# Mutating a nanobody against the chaperone HdeA

The target is the acid stress chaperone HdeA from Rhodospirillales.

Target sequence: MSKSIVTRLAAAALVTGSVLGTAGLAAAQDMNAMYSQYHQAIRAAEVCRDMKLDPATWSKVSTYIDQKINYEIPAGQRLTLIEAAKTDTRVLVEKKGCDSEDVGALLGLYDSELASL

Starting nanobody, numbered sequentially along the chain: QVQLVESGGGSVQPGESLRLSCQASGRIFGKLAMAWYRQAPGKQRELVARITTRGYLQYGDSAWGRFTISRDNTRNTVYLQMTSLNVEDTAVYYCNGALWINGSPGPVKRYWGRGTQVTVSS

Modelled complex:
Amino acid sequence: MSKSIVTRLAAAALVTGSVLGTAGLAAAQDMNAMYSQYHQAIRAAEVCRDMKLDPATWSKVSTYIDQKINYEIPAGQRLTLIEAAKTDTRVLVEKKGCDSEDVGALLGLYDSELASL
Amino acid sequence: QVQLVESGGGSVQPGESLRLSCQASGRIFGKLAMAWYRQAPGKQRELVARITTRGYLQYGDSAWGRFTISRDNTRNTVYLQMTSLNVEDTAVYYCNGALWINGSPGPVKRYWGRGTQVTVSS
Repeated sequence: MSKSIVTRLAAAALVTGSVLGTAGLAAAQDMNAMYSQYHQAIRAAEVCRDMKLDPATWSKVSTYIDQKINYEIPAGQRLTLIEAAKTDTRVLVEKKGCDSEDVGALLGLYDSELASL
Repeated sequence: QVQLVESGGGSVQPGESLRLSCQASGRIFGKLAMAWYRQAPGKQRELVARITTRGYLQYGDSAWGRFTISRDNTRNTVYLQMTSLNVEDTAVYYCNGALWINGSPGPVKRYWGRGTQVTVSS
């Protein structure tokens, strides 16, 4: 049984952390994990619910996510995190299905924080 | 009004292959996420495979690695290519279409075919 999406997000964040000092490293890893999780939630909705965000909605969602990470993730790293989130989520859904606990947690995040923006 | 009509079912021996087709009436096919479900005697209906309008795939545990879903929007048809069939694949296979709007938590409309029988026996 594969690890829950929450567990894998935490592991991915730890792997991508940079050496900034103890406090800086922990903060950067938390923000990378949060950023990845939001983008996994969006991809889960795209895959499971046949969703496509229009440009205006995408702008609101992007701003919301960037505010959550205090605009502190560099653009190149953001792109890397987004592409990994898209791939990991597509594979998760293909193997586990949209009704699985892990995918359900992602859809729940989308519903609670992003769907109304 | 949308109708879904399955075809391609039949009797085959273990190890053989079979291709199911489902054709939709009406113009809504391109807006539907399409799927195959199956129900064996005494069991609950289960997802076999799903393909969204954008081509995203989902497979049930029993189908993964052996079955392939595809769609042809010009013919309003979804297919299920089944390989390495075994007796546990014996079931009625149902075509399903689901309409989703704006990422809603559930589809706003579902359509079902009447089903096609697949029997795998030695």

All structures and outcomes here are model predictions, so experiments might show different effects on binding.

## 1. Alanine in place of Gly103

With alanine in place of Gly103 in the binder's CDR3, the design ranks about level with the start. The glycine backbone hydrogen-bonds to target Arg49. Alanine keeps that bond and rests its methyl group against Arg49 and Met51. There is evidently room for a small side chain, but the added contact brings no predicted gain, and the starting sequence remains the working design.

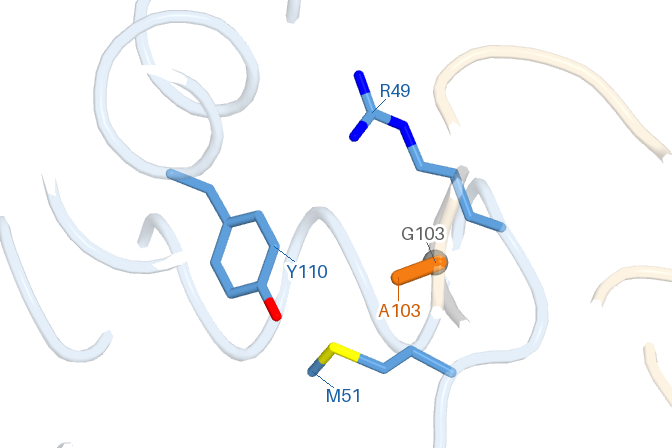
Alanine in place of Gly103 beside target Arg49, Met51 and Tyr110; in the close-ups the old side chain is gray, the new one orange and the target's residues blue. Throughout, dashed lines are the polar contacts of just the one model drawn; the text counts only contacts that most of the models share.

## 2. Methionine in place of Tyr56

Methionine in place of Tyr56, in CDR2, makes the modelled interface deteriorate sharply. The tyrosine hydrogen-bonds to target Arg43 and lies against Val47, whereas the mutant cannot be placed reliably on the target. Methionine has neither the hydroxyl nor the flat, rigid ring, and this design alone cannot tell us which loss matters. Tyrosine stays.

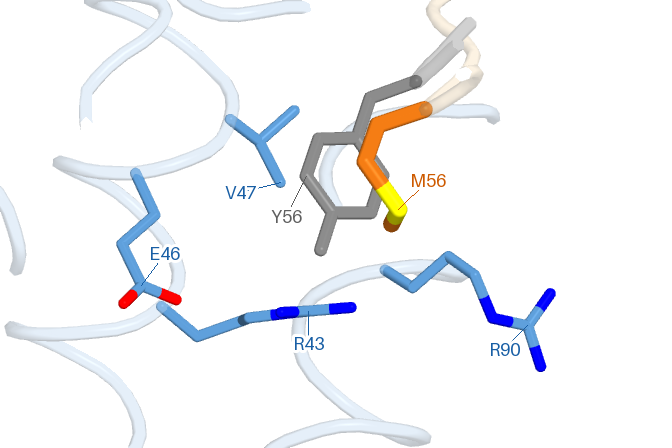
Methionine in place of Tyr56, with target Arg43, Glu46, Val47 and Arg90.

## 3. Leucine in place of Pro105

The design with leucine in place of Pro105, in CDR3, ranks lower. Proline only grazes target Arg49 and Asp111, and with leucine the binding pose becomes uncertain. A plausible reading is that leucine gives up proline's restraint on the loop while offering only a hydrocarbon surface to charged neighbours. The mutation is dropped.

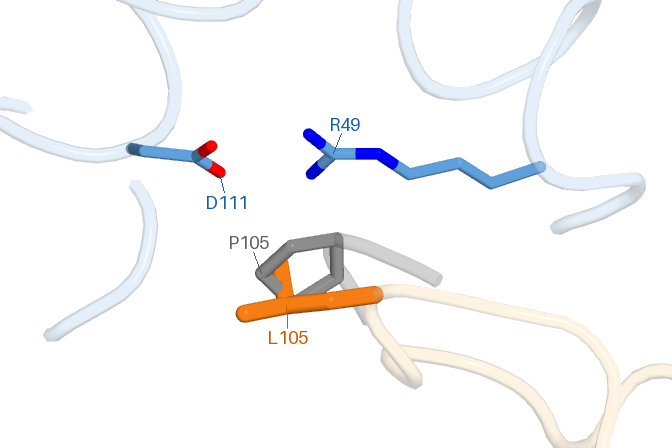
Leucine in place of Pro105, near target Arg49 and Asp111.

## 4. Arginine in place of Tyr56

Arginine in place of Tyr56 ranks far lower than the working design. No dependable pose emerges to show what replaces tyrosine's contacts with target Arg43 and Val47. Arginine can donate hydrogen bonds, but it would bring a positive charge close to target Arg43 and Arg90. Like methionine, it also exchanges a ring for a flexible chain, which may be their shared problem. Tyr56 is retained.

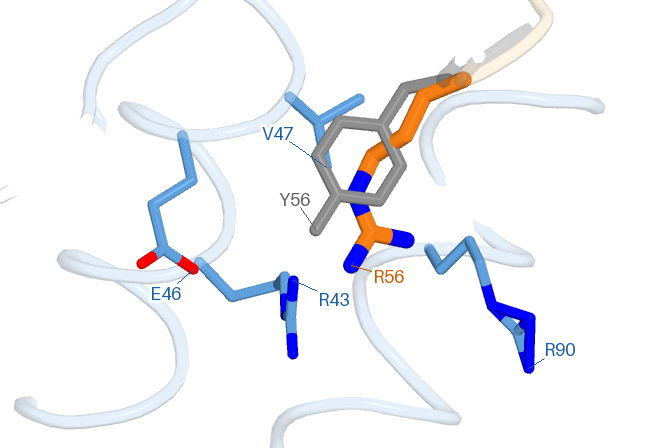
Arginine in place of Tyr56, laid onto the earlier design's pose among target Arg43, Glu46, Val47 and Arg90.

## 5. Arginine in place of Thr53

The modelled interface deteriorates with arginine in place of Thr53, in CDR2. Threonine sits against target Asp50 and hydrogen-bonds to it through both backbone and side chain. Arginine might seem a natural partner for an aspartate, yet this design has no well-defined pose. The long side chain probably cannot reproduce threonine's close fit, and it is not adopted.

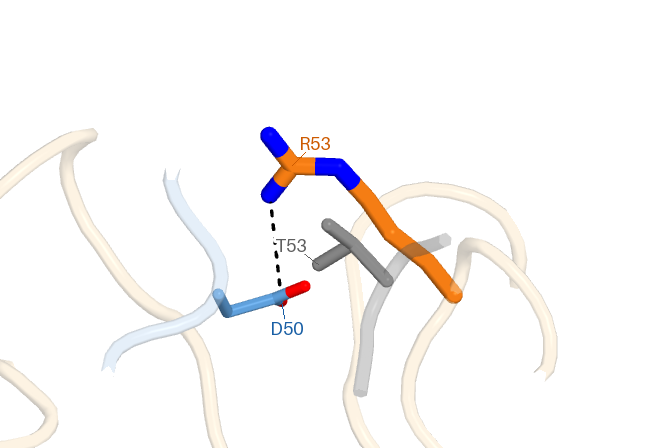
Arginine in place of Thr53, next to target Asp50.

## 6. Asparagine in place of Thr53

Asparagine in place of Thr53 also ranks lower. It is much closer to threonine in size and can donate a hydrogen bond, but again the binder's position is unresolved. Being small and polar is apparently not enough: target Asp50 may need the donor just where threonine's hydroxyl holds it. The working design is unchanged.

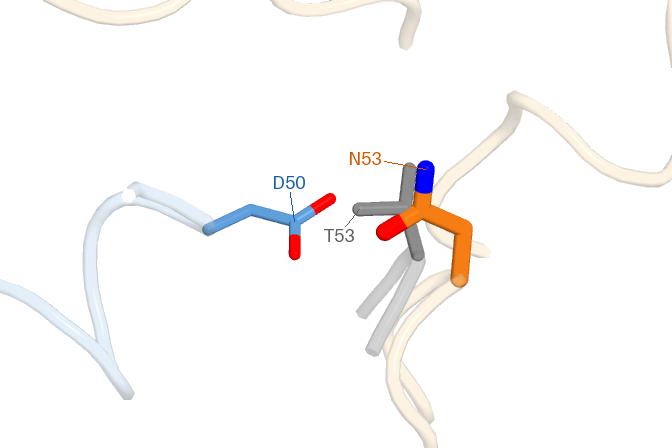
Asparagine in place of Thr53, next to target Asp50.

## 7. Lysine in place of Pro105

With lysine in place of Pro105, the modelled interface improves. Proline's glancing approach to target Arg49 and Asp111 becomes firm contact with both. Since leucine ranked lower here, simply removing proline is unlikely to be the explanation. Lysine's reach and its positive tip near Asp111 are the likelier advantages, although no salt bridge appears in this model. This becomes the working design.

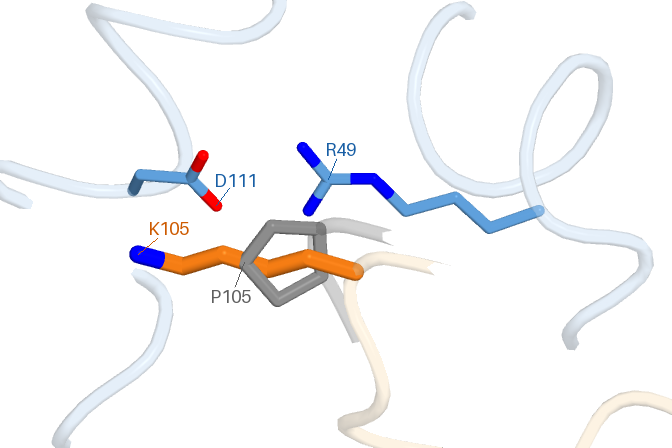
Lysine in place of Pro105, with target Arg49 and Asp111.

## 8. Leucine in place of Tyr59

Putting leucine in place of Tyr59, at the end of CDR2, gives a design that ranks lower. Tyr59 forms a main-chain hydrogen bond with the backbone of target Glu94, while leucine only brushes that residue. Leucine has the same backbone groups, so the effect is presumably indirect, with the tyrosine ring helping to hold this stretch in position. Tyr59 stays.

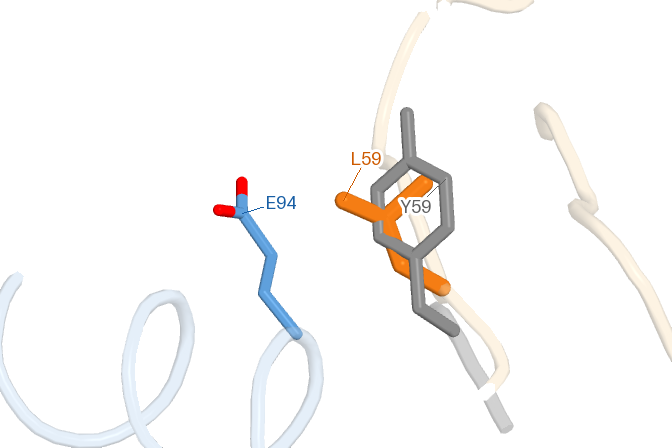
Leucine in place of Tyr59, beside target Glu94.

## 9. Proline in place of Gly103

Proline in place of Gly103 causes a large deterioration in the modelled interface. In the present working design the glycine has no consistent contact with the target, so lost contacts do not explain why the mutant fails to settle into a pose. Alanine was tolerated earlier, which points to proline's particular backbone: it has no amide hydrogen and allows few conformations, and so may distort CDR3. Glycine is kept.

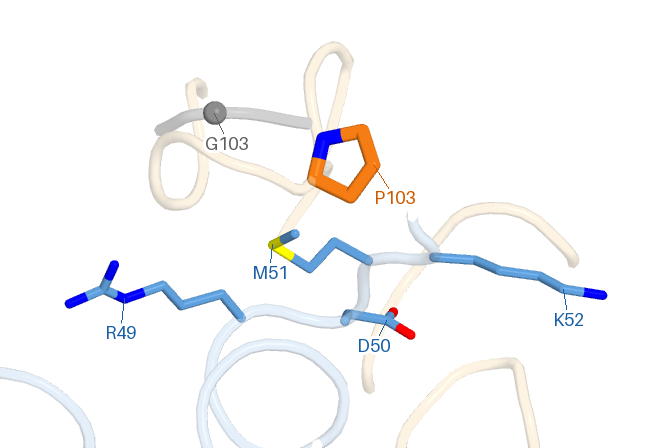
Proline in place of Gly103, laid onto the earlier design's pose near target Arg49, Asp50, Met51 and Lys52.

## 10. Glutamate in place of Gln58

The design carrying glutamate in place of Gln58, in CDR2, ranks higher. Glutamine lies against target Gly97 and Cys98; glutamate preserves that fit and adds a hydrogen bond to the Cys98 backbone. The two side chains have nearly the same shape, but a carboxylate is a stronger acceptor for a backbone NH, which probably accounts for the gain. Glu58 joins Lys105 in the working design.

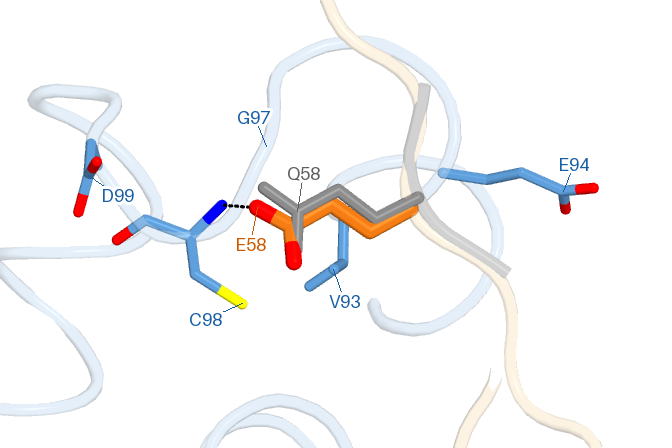
Glutamate in place of Gln58, with target Val93, Glu94, Gly97, Cys98 and Asp99.

## 11. Arginine in place of Thr53

On this updated background, arginine in place of Thr53 ranks far lower. This time there is a pose to inspect. Arginine stays against target Asp50 and forms a salt bridge with it, but threonine's backbone and side-chain hydrogen bonds are gone.

The neighbouring binder residue, Arg54, also turns to pair with Asp50, giving up its salt bridge to target Glu46 and its hydrogen bond to the Met51 backbone. The new charge pairs seem a poor exchange for the network they displace, and Thr53 remains.

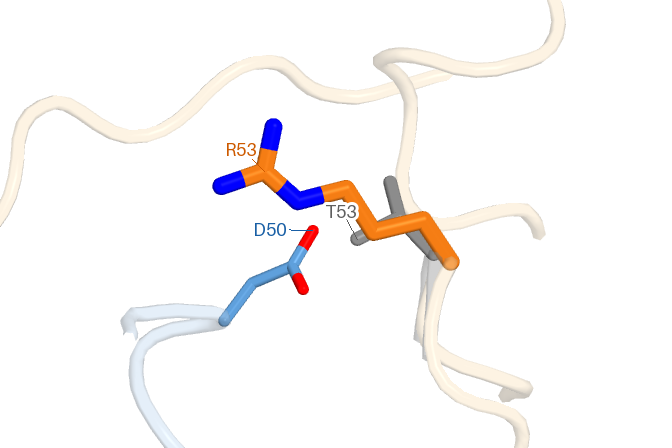
Arginine in place of Thr53, beside target Asp50.

## 12. Phenylalanine in place of Tyr56

The modelled interface improves with phenylalanine in place of Tyr56. In the working design, tyrosine lies against target Arg43, Val47 and Arg90, no longer showing the hydrogen bond it made at the start. Phenylalanine keeps these contacts and also meets Glu46.

Taken with the methionine and arginine designs, this suggests that the ring is what matters. Without the hydroxyl, it may settle better against Val47 and the hydrocarbon stems of the surrounding charged residues. Phe56 is carried forward.

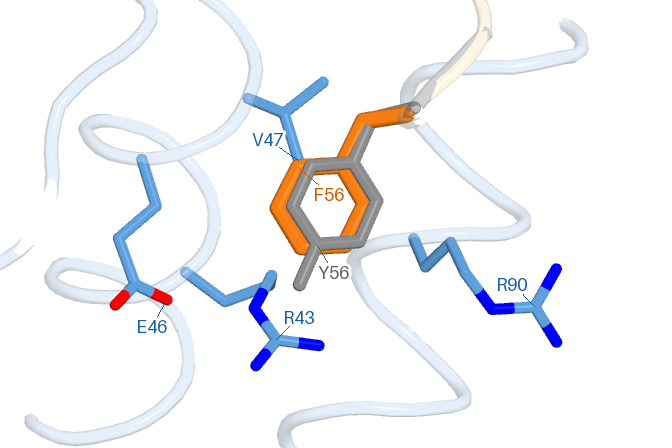
Phenylalanine in place of Tyr56, among target Arg43, Glu46, Val47 and Arg90.

## 13. Arginine in place of Thr53

With Phe56 present, arginine in place of Thr53 again ranks lower. Here it keeps the main-chain hydrogen bond and close contact with target Asp50, and adds both a salt bridge and a hydrogen bond to that residue's backbone. Threonine's side-chain hydrogen bond is lost, but the contacts look favorable enough that they do not readily explain the result. The cost of ordering a long side chain may contribute. The working design keeps threonine.

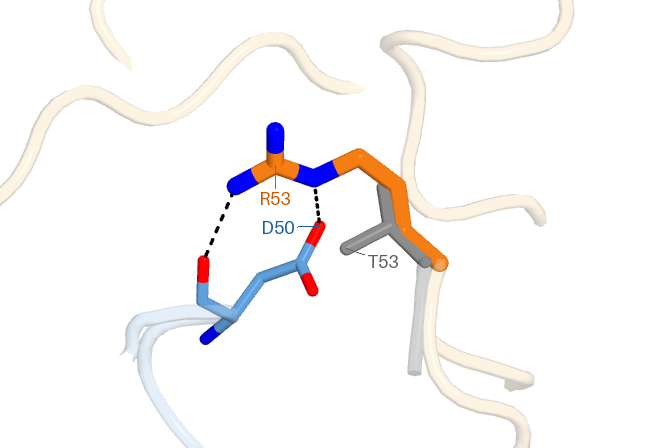
Arginine in place of Thr53, shown with target Asp50.

## 14. Methionine in place of Phe56

The design with methionine in place of Phe56 ranks much lower. Methionine still touches target Glu46 and Val47 but loses Arg43 and Arg90. Elsewhere, binder Thr52 picks up target Val47 and binder Glu58 picks up target Val93, without making up the difference. Hydrophobicity alone seems insufficient, and a broad aromatic face is probably needed to engage the arginines. Phe56 stays.

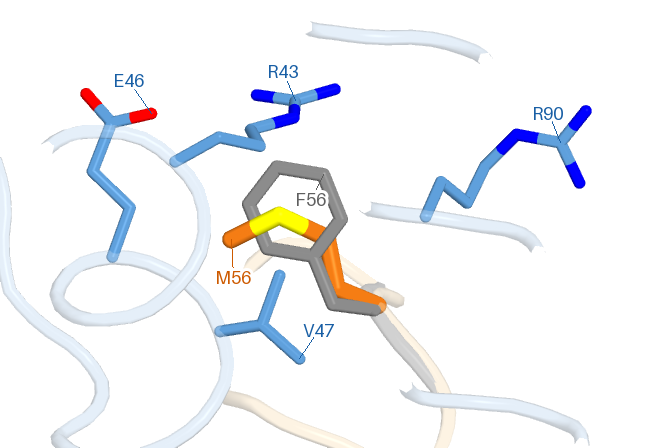
Methionine in place of Phe56, with target Arg43, Glu46, Val47 and Arg90.

## 15. Glycine in place of Leu57

With glycine in place of Leu57, in CDR2, the modelled interface deteriorates severely. Leucine rests against target Glu94, and without it no trustworthy pose is found. Glycine removes that contact and also loosens the backbone between binder Phe56 and Glu58, so either effect could be responsible. Leucine is retained.

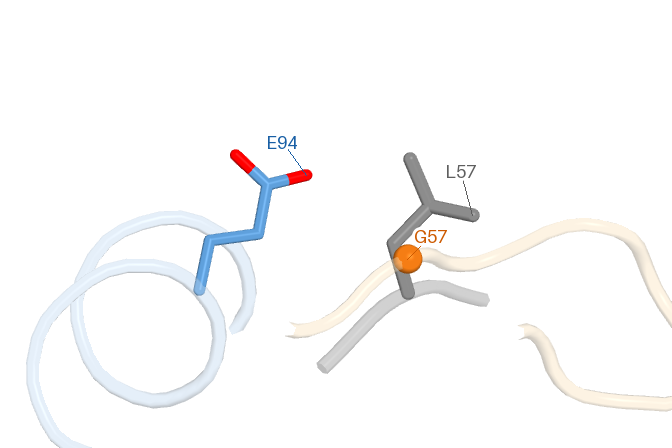
Glycine in place of Leu57, beside target Glu94.

## 16. Glutamate in place of Arg54

Glutamate in place of Arg54, in CDR2, ranks far below the working design. The arginine forms a salt bridge with target Glu46, hydrogen-bonds to the Met51 backbone and leans on Lys52, though it also lies near the like-charged Arg43.

Reversing the charge could relieve that repulsion, but it would remove the salt bridge and set a carboxylate near target Glu46 and Asp50. The mutant has no reliable pose, consistent with those costs dominating. Arg54 stays.

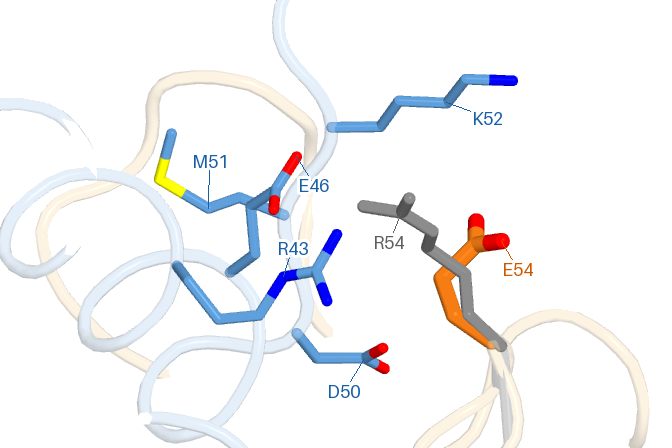
Glutamate in place of Arg54, laid onto the earlier design's pose with target Arg43, Glu46, Asp50, Met51 and Lys52.

## 17. Tyrosine in place of Glu58

Tyrosine in place of Glu58 makes the modelled interface deteriorate greatly. Glutamate fits against target Gly97 and Cys98 and bonds to the Cys98 backbone, while the tyrosine design cannot be positioned with any certainty. Glutamine held a pose without that bond, so the ring's bulk is probably part of the trouble. Glu58 is kept.

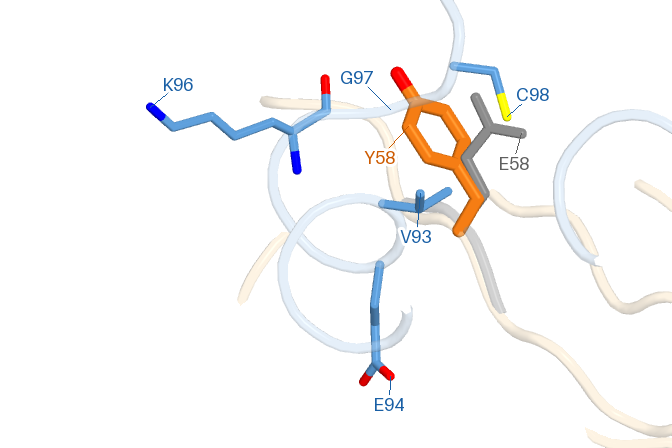
Tyrosine in place of Glu58, laid onto the earlier design's pose near target Val93, Glu94, Lys96, Gly97 and Cys98.

## The final design and what the target asks for

The best design is number 12, which combines Phe56, Glu58 and Lys105. It ranks far higher than the start, and its interface is predicted with confidence.

Final sequence: QVQLVESGGGSVQPGESLRLSCQASGRIFGKLAMAWYRQAPGKQRELVARITTRGFLEYGDSAWGRFTISRDNTRNTVYLQMTSLNVEDTAVYYCNGALWINGSKGPVKRYWGRGTQVTVSS

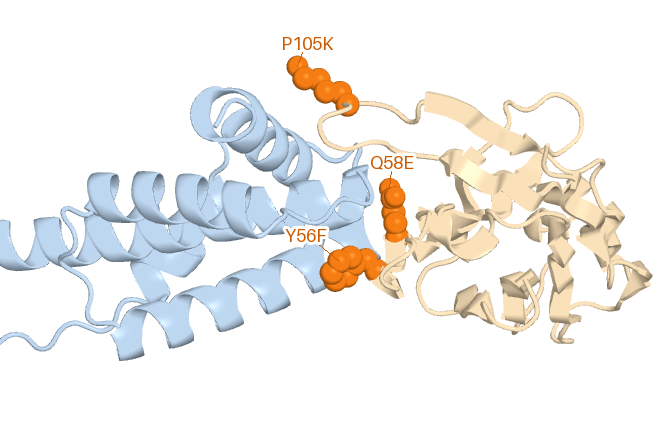
The final complex, with the target in pale blue, the binder in pale orange and side chains that differ from the start as orange spheres.

CDR2 carries most of the modelled interface. The predictions favor threonine at binder position 53, hydrogen-bonded to target Asp50, and arginine at 54, paired with Glu46. Position 56 suits an aromatic ring, preferably phenylalanine, against target Arg43, Glu46, Val47 and Arg90. Binder Leu57 and Tyr59 are best kept beside target Glu94, with glutamate at 58 accepting a hydrogen bond from the Cys98 backbone.

In CDR3, the predictions favor lysine at 105, which in the final model touches target Arg49 and forms a salt bridge with Asp111. Position 103 tolerates glycine or alanine. Other binder residues contribute contacts but were never varied: Ala33 and Thr52 meet target Asp50, Arg50 bonds to the backbone of Val47 and Cys48, Trp100 covers Cys48 to Asp50, and framework Trp64 lies against Glu94 and Lys95.

The predictions argue against flexible chains at 56, a negative charge at 54, glycine at 57, a bulky ring at 58, proline at 103 and leucine at 59 or 105. They also disfavor asparagine or arginine at 53, where even a new salt bridge ranks below threonine's compact fit.